# Side-chain changes in a minibinder against Ensifer phosphohistidine phosphatase

A loop tryptophan marks this site on Ensifer phosphohistidine phosphatase, near a cluster of arginines and a histidine. The binder is a helical protein of 84 residues.

Target sequence: MQDSAPKVLRLFLLRHARSGWALPGQRDFDRSLDETGYIEAERLAQLAADQGIRPERILCSTAARCRETAEPFFRTVSEDLDIRYIDALYSGPTSVYFDLIDAHRHLNSLMLVGHNPMIEQLLYRLIGDDAAREVVPNGYPPAGLAIVDVPSAIDEVSASATLVSLLLPSH

Starting binder: SREEESAKLLAFRNEFRAIARKNPGDWAAAKKAVLEGIDKELARVDPGMRRVVEQLESLKSRLEAREKVSKDDLQDYIAALAVQ

Predicted structure:
Amino acid sequence: MQDSAPKVLRLFLLRHARSGWALPGQRDFDRSLDETGYIEAERLAQLAADQGIRPERILCSTAARCRETAEPFFRTVSEDLDIRYIDALYSGPTSVYFDLIDAHRHLNSLMLVGHNPMIEQLLYRLIGDDAAREVVPNGYPPAGLAIVDVPSAIDEVSASATLVSLLLPSH
Amino acid sequence: SREEESAKLLAFRNEFRAIARKNPGDWAAAKKAVLEGIDKELARVDPGMRRVVEQLESLKSRLEAREKVSKDDLQDYIAALAVQ
């Protein structure tokens, strides 16, 4: 018999994969993944599929490199994924990421596909400085997928979330 | 004004990207050159432009926090200047 256990939001934090330099005159918004980054994104989507990871919703930055990182998930996880592209994940500060999490606390799982330093700052605030420094001592890596369980309590108390794991496309 | 500060931050983003690109295979040299550029601009900026000063100091702090800064981090940190 299932108890009324506290609900958690399973949060998937994904930093876009490795990218090239913007060409002269190219907007940063249009900066694409490099060859390694495309391989990383493909491998990460496969690892996620192998572990049965299927986010109920994906909120993805509109930047080219984020869209390209998320694209393999359609092919390898599910072609029916609910992906929504949010300009504010490109243009906004870390508080935007928190606001989007708060607006989606009713879901069972949520993925955010975004940028450093905002993704890294978000991880630090969710799991606390010491835990974050231990798991990402050299910074939040490109194509890193952190899995974090966020309590569904109304309060926005930082550092109350639990790191489940960090998936990396490398072996 | 808010608009003047945003324009200045975009100009700094473009400047620091250009500086970093002069050292495409040497990220330590690129980081050092960007840090020198930040210090130069902090010495010249109107201290009343609080958002500009804060964003430049924040970028400097992120770059100094790590001995090694990867290509991807340097690019993303510079890009964040004009974001907010």

All structures and outcomes here are computed, and none has experimental confirmation. Residues belong to the binder unless assigned to the target. Initially, binder helices 1 and 2 meet target W21, while helix 4 runs past target R15, R18, R31 and P117. Each variant is made from, and compared with, the best design so far, called the baseline.

## 1. A79→D and A80→V

With A79→D and A80→V in place, predicted binding is much weaker than for the starting design. In helix 4, A79 grazes target D28 and A80 rests on target P117; the variant cannot be placed reliably. Repulsion between carboxylates or crowding by valine could be responsible.

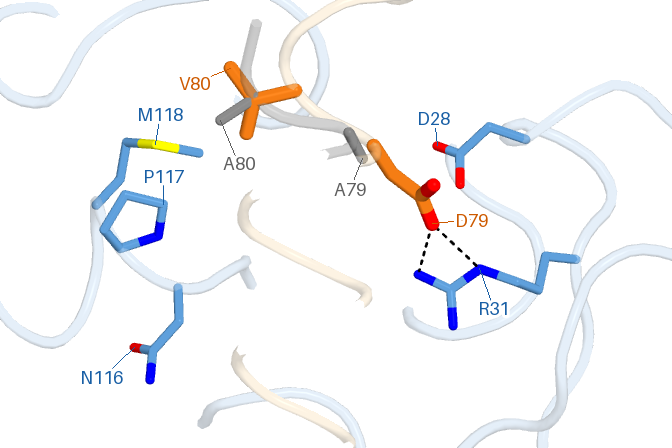
A79→D and A80→V near target D28, R31 and P117, with old side chains gray, new ones orange and target residues blue. Only one of the repeated predictions is pictured each time, with dashes for its possible hydrogen bonds; the description keeps to bonds found in a majority of the models.

## 2. R17→F

Relative to the baseline, R17→F greatly strengthens the modelled association. In helix 1, arginine hydrogen-bonds to the backbone of target Q26, whereas phenylalanine lies against target W21 and A22, probably burying nonpolar surface. The binder shifts, bringing L10 and R13 onto the same target loop and giving up, among other contacts, the salt bridge from K71 to target D34. This variant becomes the baseline.

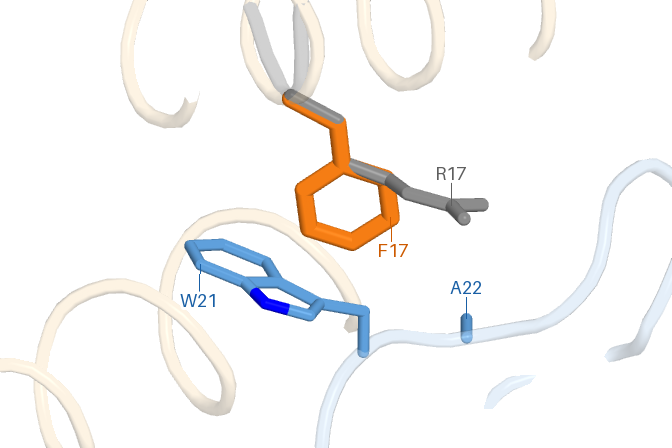
R17→F beside target W21 and A22, with the old binder superimposed on the new pose.

## 3. A82→T

The A82→T variant is predicted to bind about as strongly as the baseline and is not kept. A82 in helix 4 only brushes target D28, and threonine finds no lasting partner. A shift in pose exchanges the loop contacts of L10 and R13 for others, including the K71 salt bridge, suggesting comparable arrangements.

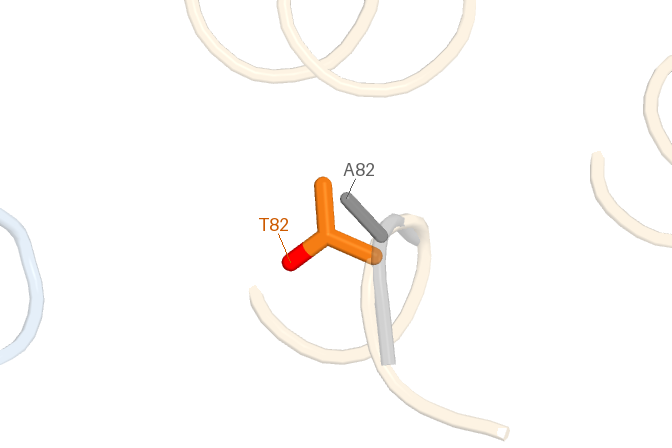
A82→T, with the old binder superimposed on the new pose and no target residue near enough to draw.

## 4. L10→M and D72→L

Making L10→M and D72→L is expected to compromise binding severely. L10 in helix 1 touches target G25, while D72 in helix 4 pairs with target R18 and lies against target P142. No dependable pose emerges for the variant. Removing a charge partner from the arginine is a plausible cause, although neither change is tested alone.

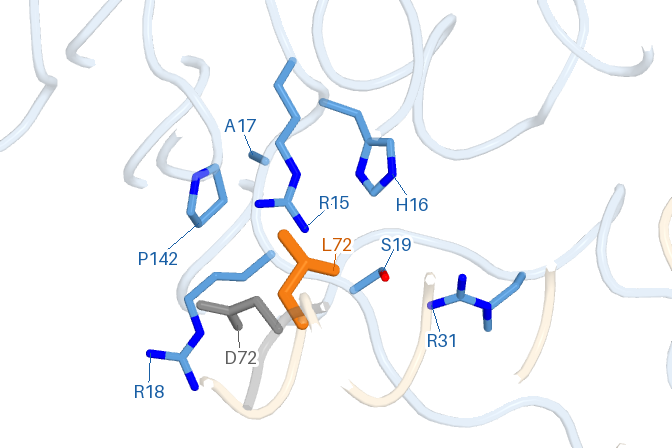
D72→L among target R15, R18, S19 and P142.

## 5. D76→W and Y77→F

Under D76→W and Y77→F, the computed interface becomes much weaker. In helix 4, D76 forms salt bridges with target R15 and R31 and a hydrogen bond with target H16, while Y77 covers target N116 and P117. The variant's placement is uncertain. A bulky, uncharged indole probably suits this basic pocket poorly, though losing the tyrosine hydroxyl may also matter.

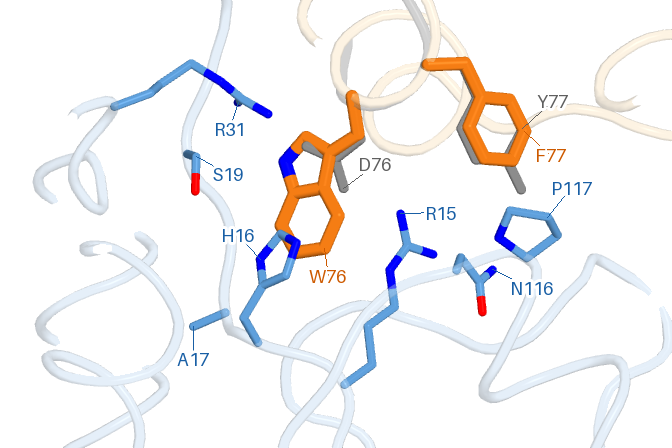
D76→W and Y77→F near target R15, H16, R31 and P117, with the variant superimposed on the earlier pose.

## 6. S6→R and R50→K

The pair S6→R and R50→K is classed as strongly affinity-reducing in the prediction. Neither position, in helices 1 and 3 respectively, holds a steady target contact before or after. Elsewhere, L10 leaves target G25 and Q75 leaves target G20, but the contacts do not explain so large an effect.

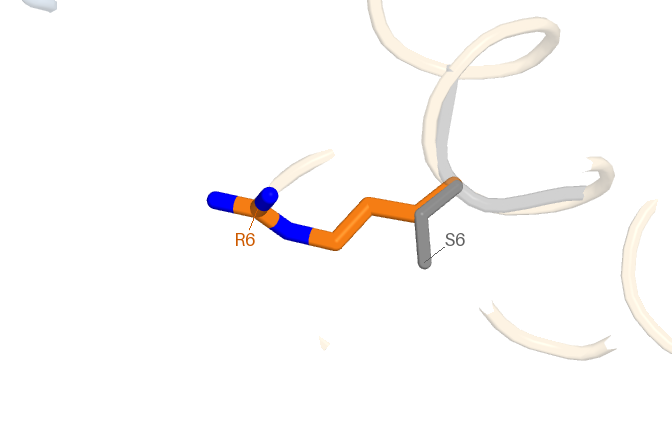
S6→R, with the old binder superimposed on the new pose and no target residue within drawing range.

## 7. A79→K and V83→W

With A79→K and V83→W in place, predicted binding is weaker than for the baseline. Position 79 moves from target R31 to target Y90, hydrogen-bonding to its backbone, and position 83, in the terminal loop, moves from target Y90 to P93. The pose shifts and L10 and R13 lose their loop contacts. Variant 3 tolerates those same losses, so the cause remains unclear.

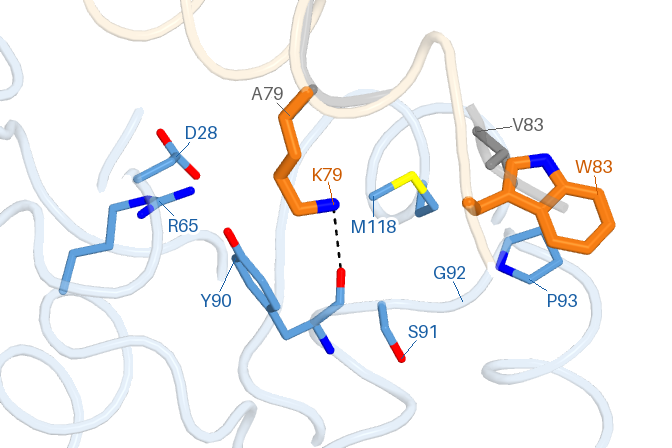
A79→K and V83→W near target Y90 and P93, with the old binder superimposed on the new pose.

## 8. R66→Y and D76→E

Relative to the baseline, R66→Y with D76→E greatly weakens the modelled association. At loop position 66, a salt bridge to target E120 becomes a hydrogen bond. E76 still engages target H16 and R31 but pairs with target R65 in place of R15. The pocket may prefer the shorter acid, or the charge at 66 may matter, or both.

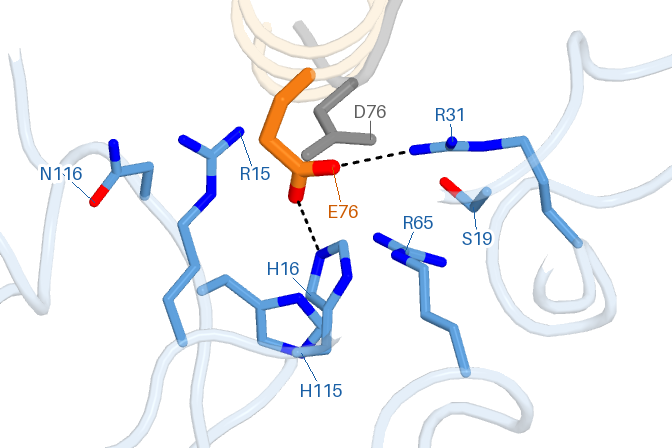
D76→E among target R15, H16, R31 and R65.

## 9. R13→L and K71→I

The variant carrying R13→L and K71→I is predicted to bind far less strongly than the baseline. R13 in helix 1 hydrogen-bonds to the backbone of target L23 and Q26, and K71 in helix 4 lies on target W21. The variant has no reliable pose. Neither new side chain can donate hydrogen bonds, and branched isoleucine may fit less well than flexible lysine.

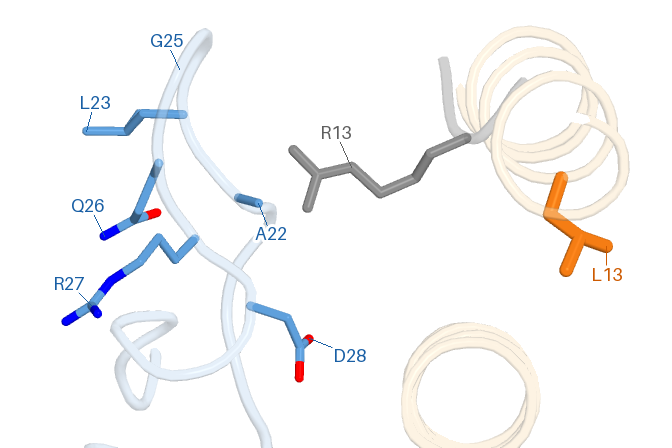
R13→L beside target L23, G25 and Q26.

## 10. R21→F and P24→R

Making R21→F and P24→R is expected to improve binding. In helix 1, R21 contacts only target W21, whereas F21 also reaches target L23 and P24. In the binder's following loop, arginine lies against target W21 where proline had no steady partner. The pose shifts, releasing the loop contacts of L10 and R13 and restoring the pairing of K71 with target D34. Fuller coverage of the tryptophan loop may explain the gain, and both changes enter the baseline.

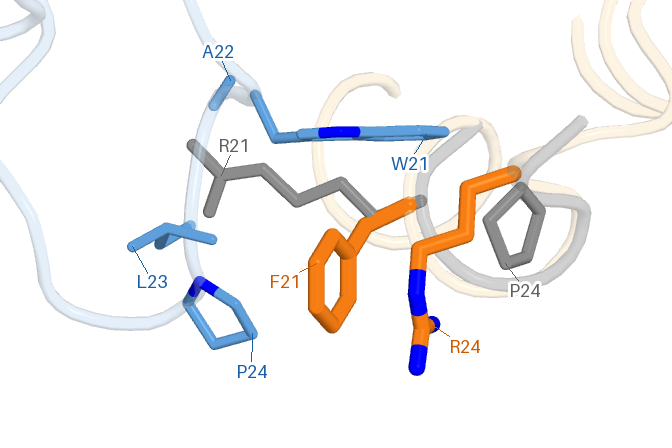
R21→F and P24→R against target W21, L23 and P24, with the old binder superimposed on the new pose.

## 11. R13→Q and W27→L

Under R13→Q and W27→L, the computed interface becomes stronger. Position 13 only skims the target with either side chain, and position 27 in helix 2 touches target W21 in both designs. Leucine might fit more easily beside the indole, but the contacts offer no clear explanation. Both changes are carried forward.

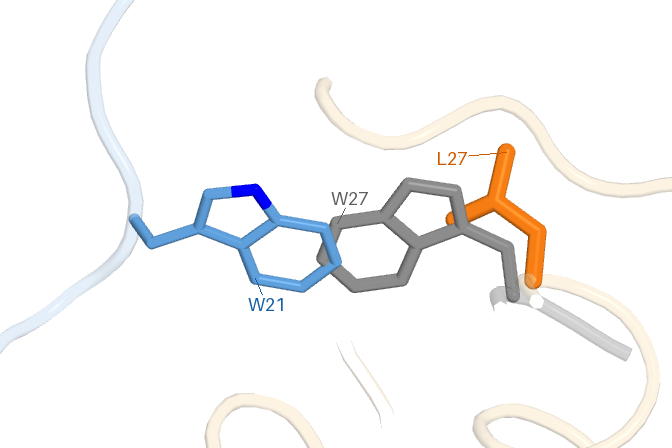
W27→L beside target W21.

## 12. R24→Y and Q84→H

The pair R24→Y and Q84→H is classed as strongly affinity-reducing in the prediction. Position 24 still meets target W21, and terminal residue 84 keeps its main-chain hydrogen bond with target S91, although V83 leaves target M118. Arginine may offer the indole a cation–π interaction that tyrosine cannot, but these modest contact differences leave the size of the loss unexplained.

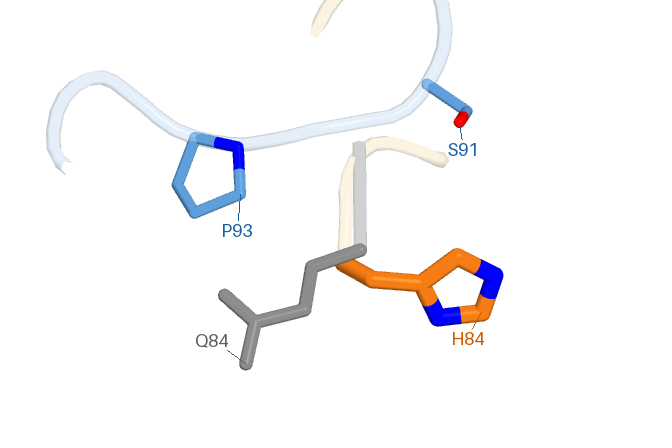
Q84→H near target S91 and P93.

## 13. D73→W

With D73→W in place, predicted binding is weaker than for the baseline. The helix 4 aspartate forms a salt bridge with target R15, whereas tryptophan makes no persistent contact. The hydrogen bond from the D72 backbone to target R15 also disappears, as does the pairing of R66 with target E120. An acid here appears to support the surrounding polar network.

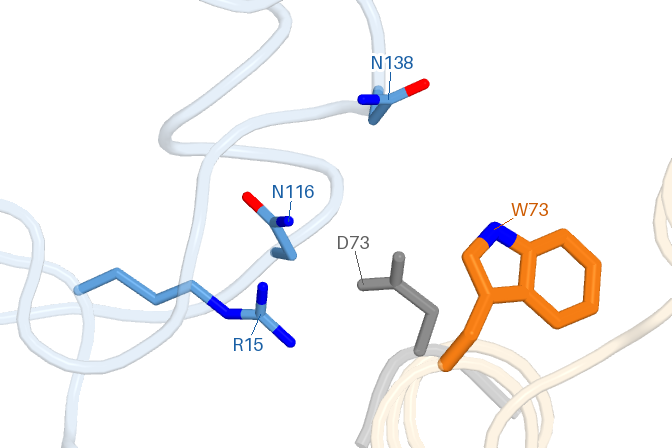
D73→W near target R15, N116 and N138.

## 14. F21→M

Relative to the baseline, F21→M leaves the modelled association essentially unaltered. Methionine stays on target W21 but gives up target L23 and P24, suggesting that those outer contacts contribute little. F21 is retained.

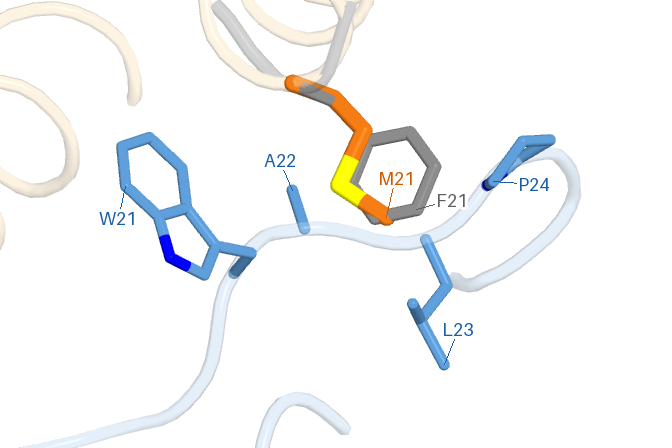
F21→M beside target W21, A22, L23 and P24.

## 15. A79→H

The A79→H variant is predicted to bind about as strongly as the baseline. Alanine scarcely reaches the target, while histidine contacts target Y90 and H115 and hydrogen-bonds to the backbone of the former. V83 moves from target M118 to S91. The cost of burying a polar ring may offset the added contacts, and A79 stays.

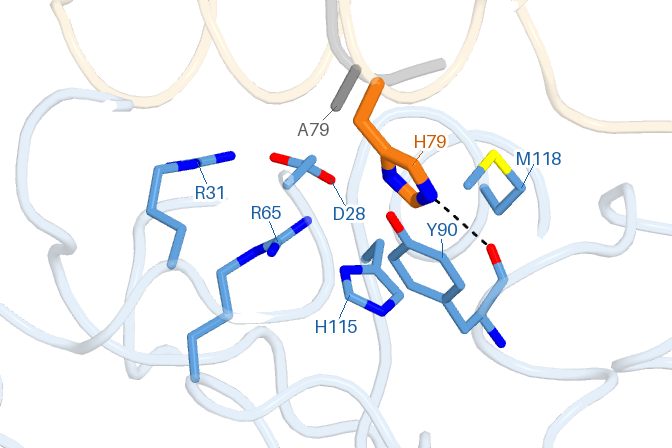
A79→H near target D28, Y90 and H115.

## 16. L74→E

Making L74→E is expected to compromise binding severely. L74 in helix 4 has only marginal contact with target W21, yet the variant cannot be positioned with confidence. Leucine may support the binder's own hydrophobic packing, which a charge would disturb; direct target contacts do not account for the result.

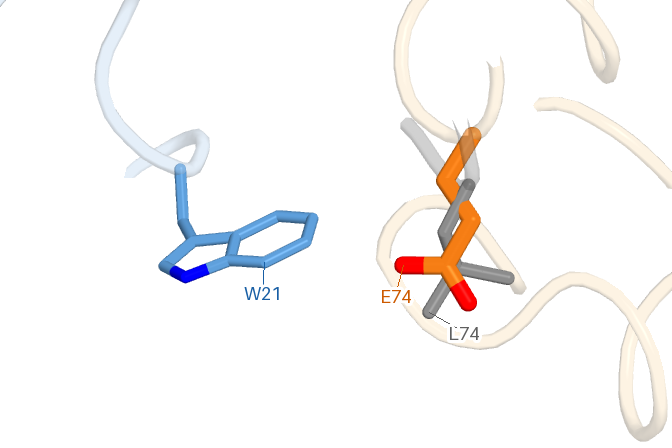
L74→E near target W21.

## 17. F21→V

Under F21→V, the computed interface becomes neither appreciably stronger nor weaker. Valine touches target W21 and A22 without reaching target L23 or P24. As with methionine, a smaller nonpolar group against the indole seems sufficient. The baseline keeps F21.

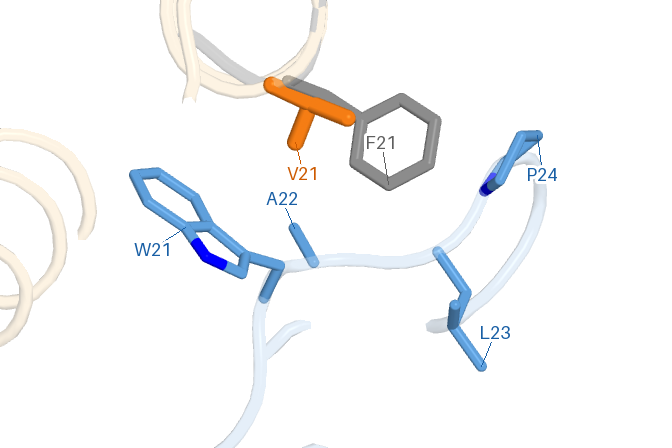
F21→V beside target W21, A22, L23 and P24.

## 18. Y77→V and Q84→W

The pair Y77→V and Q84→W is classed as strongly affinity-reducing in the prediction. Valine loses the tyrosine's contact with target P117, and W84 only grazes target S91 and P93, without the former main-chain hydrogen bond. R66 also parts from target E120, and V83 from target M118. Either change could loosen this side of the interface.

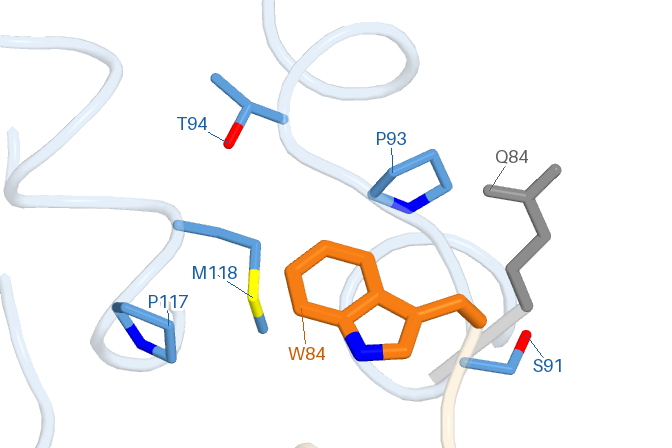
Q84→W near target S91, P93 and M118.

## The best design and what the target favors

The best design overall is variant 11, which carries R13→Q, R17→F, R21→F, P24→R and W27→L. Its interface is modelled with confidence, and its predicted binding is far stronger than that of the starting design.

Final binder: SREEESAKLLAFQNEFFAIAFKNRGDLAAAKKAVLEGIDKELARVDPGMRRVVEQLESLKSRLEAREKVSKDDLQDYIAALAVQ

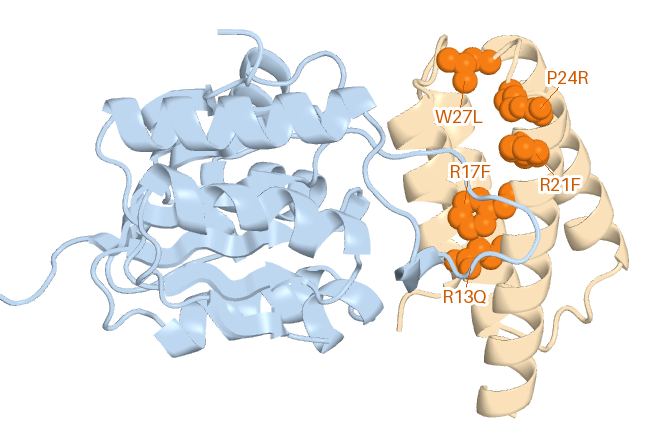
The whole final complex, with the target pale blue, the binder pale orange and side chains that differ from the start as orange spheres.

The predictions favor largely nonpolar coverage of the loop bearing target W21. F17, which finally rests on target A22 and D28, is the only individually isolated gain. Position 21 accepts phenylalanine, methionine or valine, while R24 and L27 flank the indole, each having arrived in a favorable pair of changes.

Opposite target R15, R18 and R31, the predictions favor aspartates at 72, 73 and 76, although only D73 is tested alone. They also favor keeping Y77 and A80 on target P117, R66 by target E120, and K71 by target W21 and D34, all on evidence from paired changes.

Changes to avoid include hydrophobic replacements for the aspartates and an acid in place of L74; even glutamate at 76 is suspect. Additional contacts from position 79 bring no predicted benefit.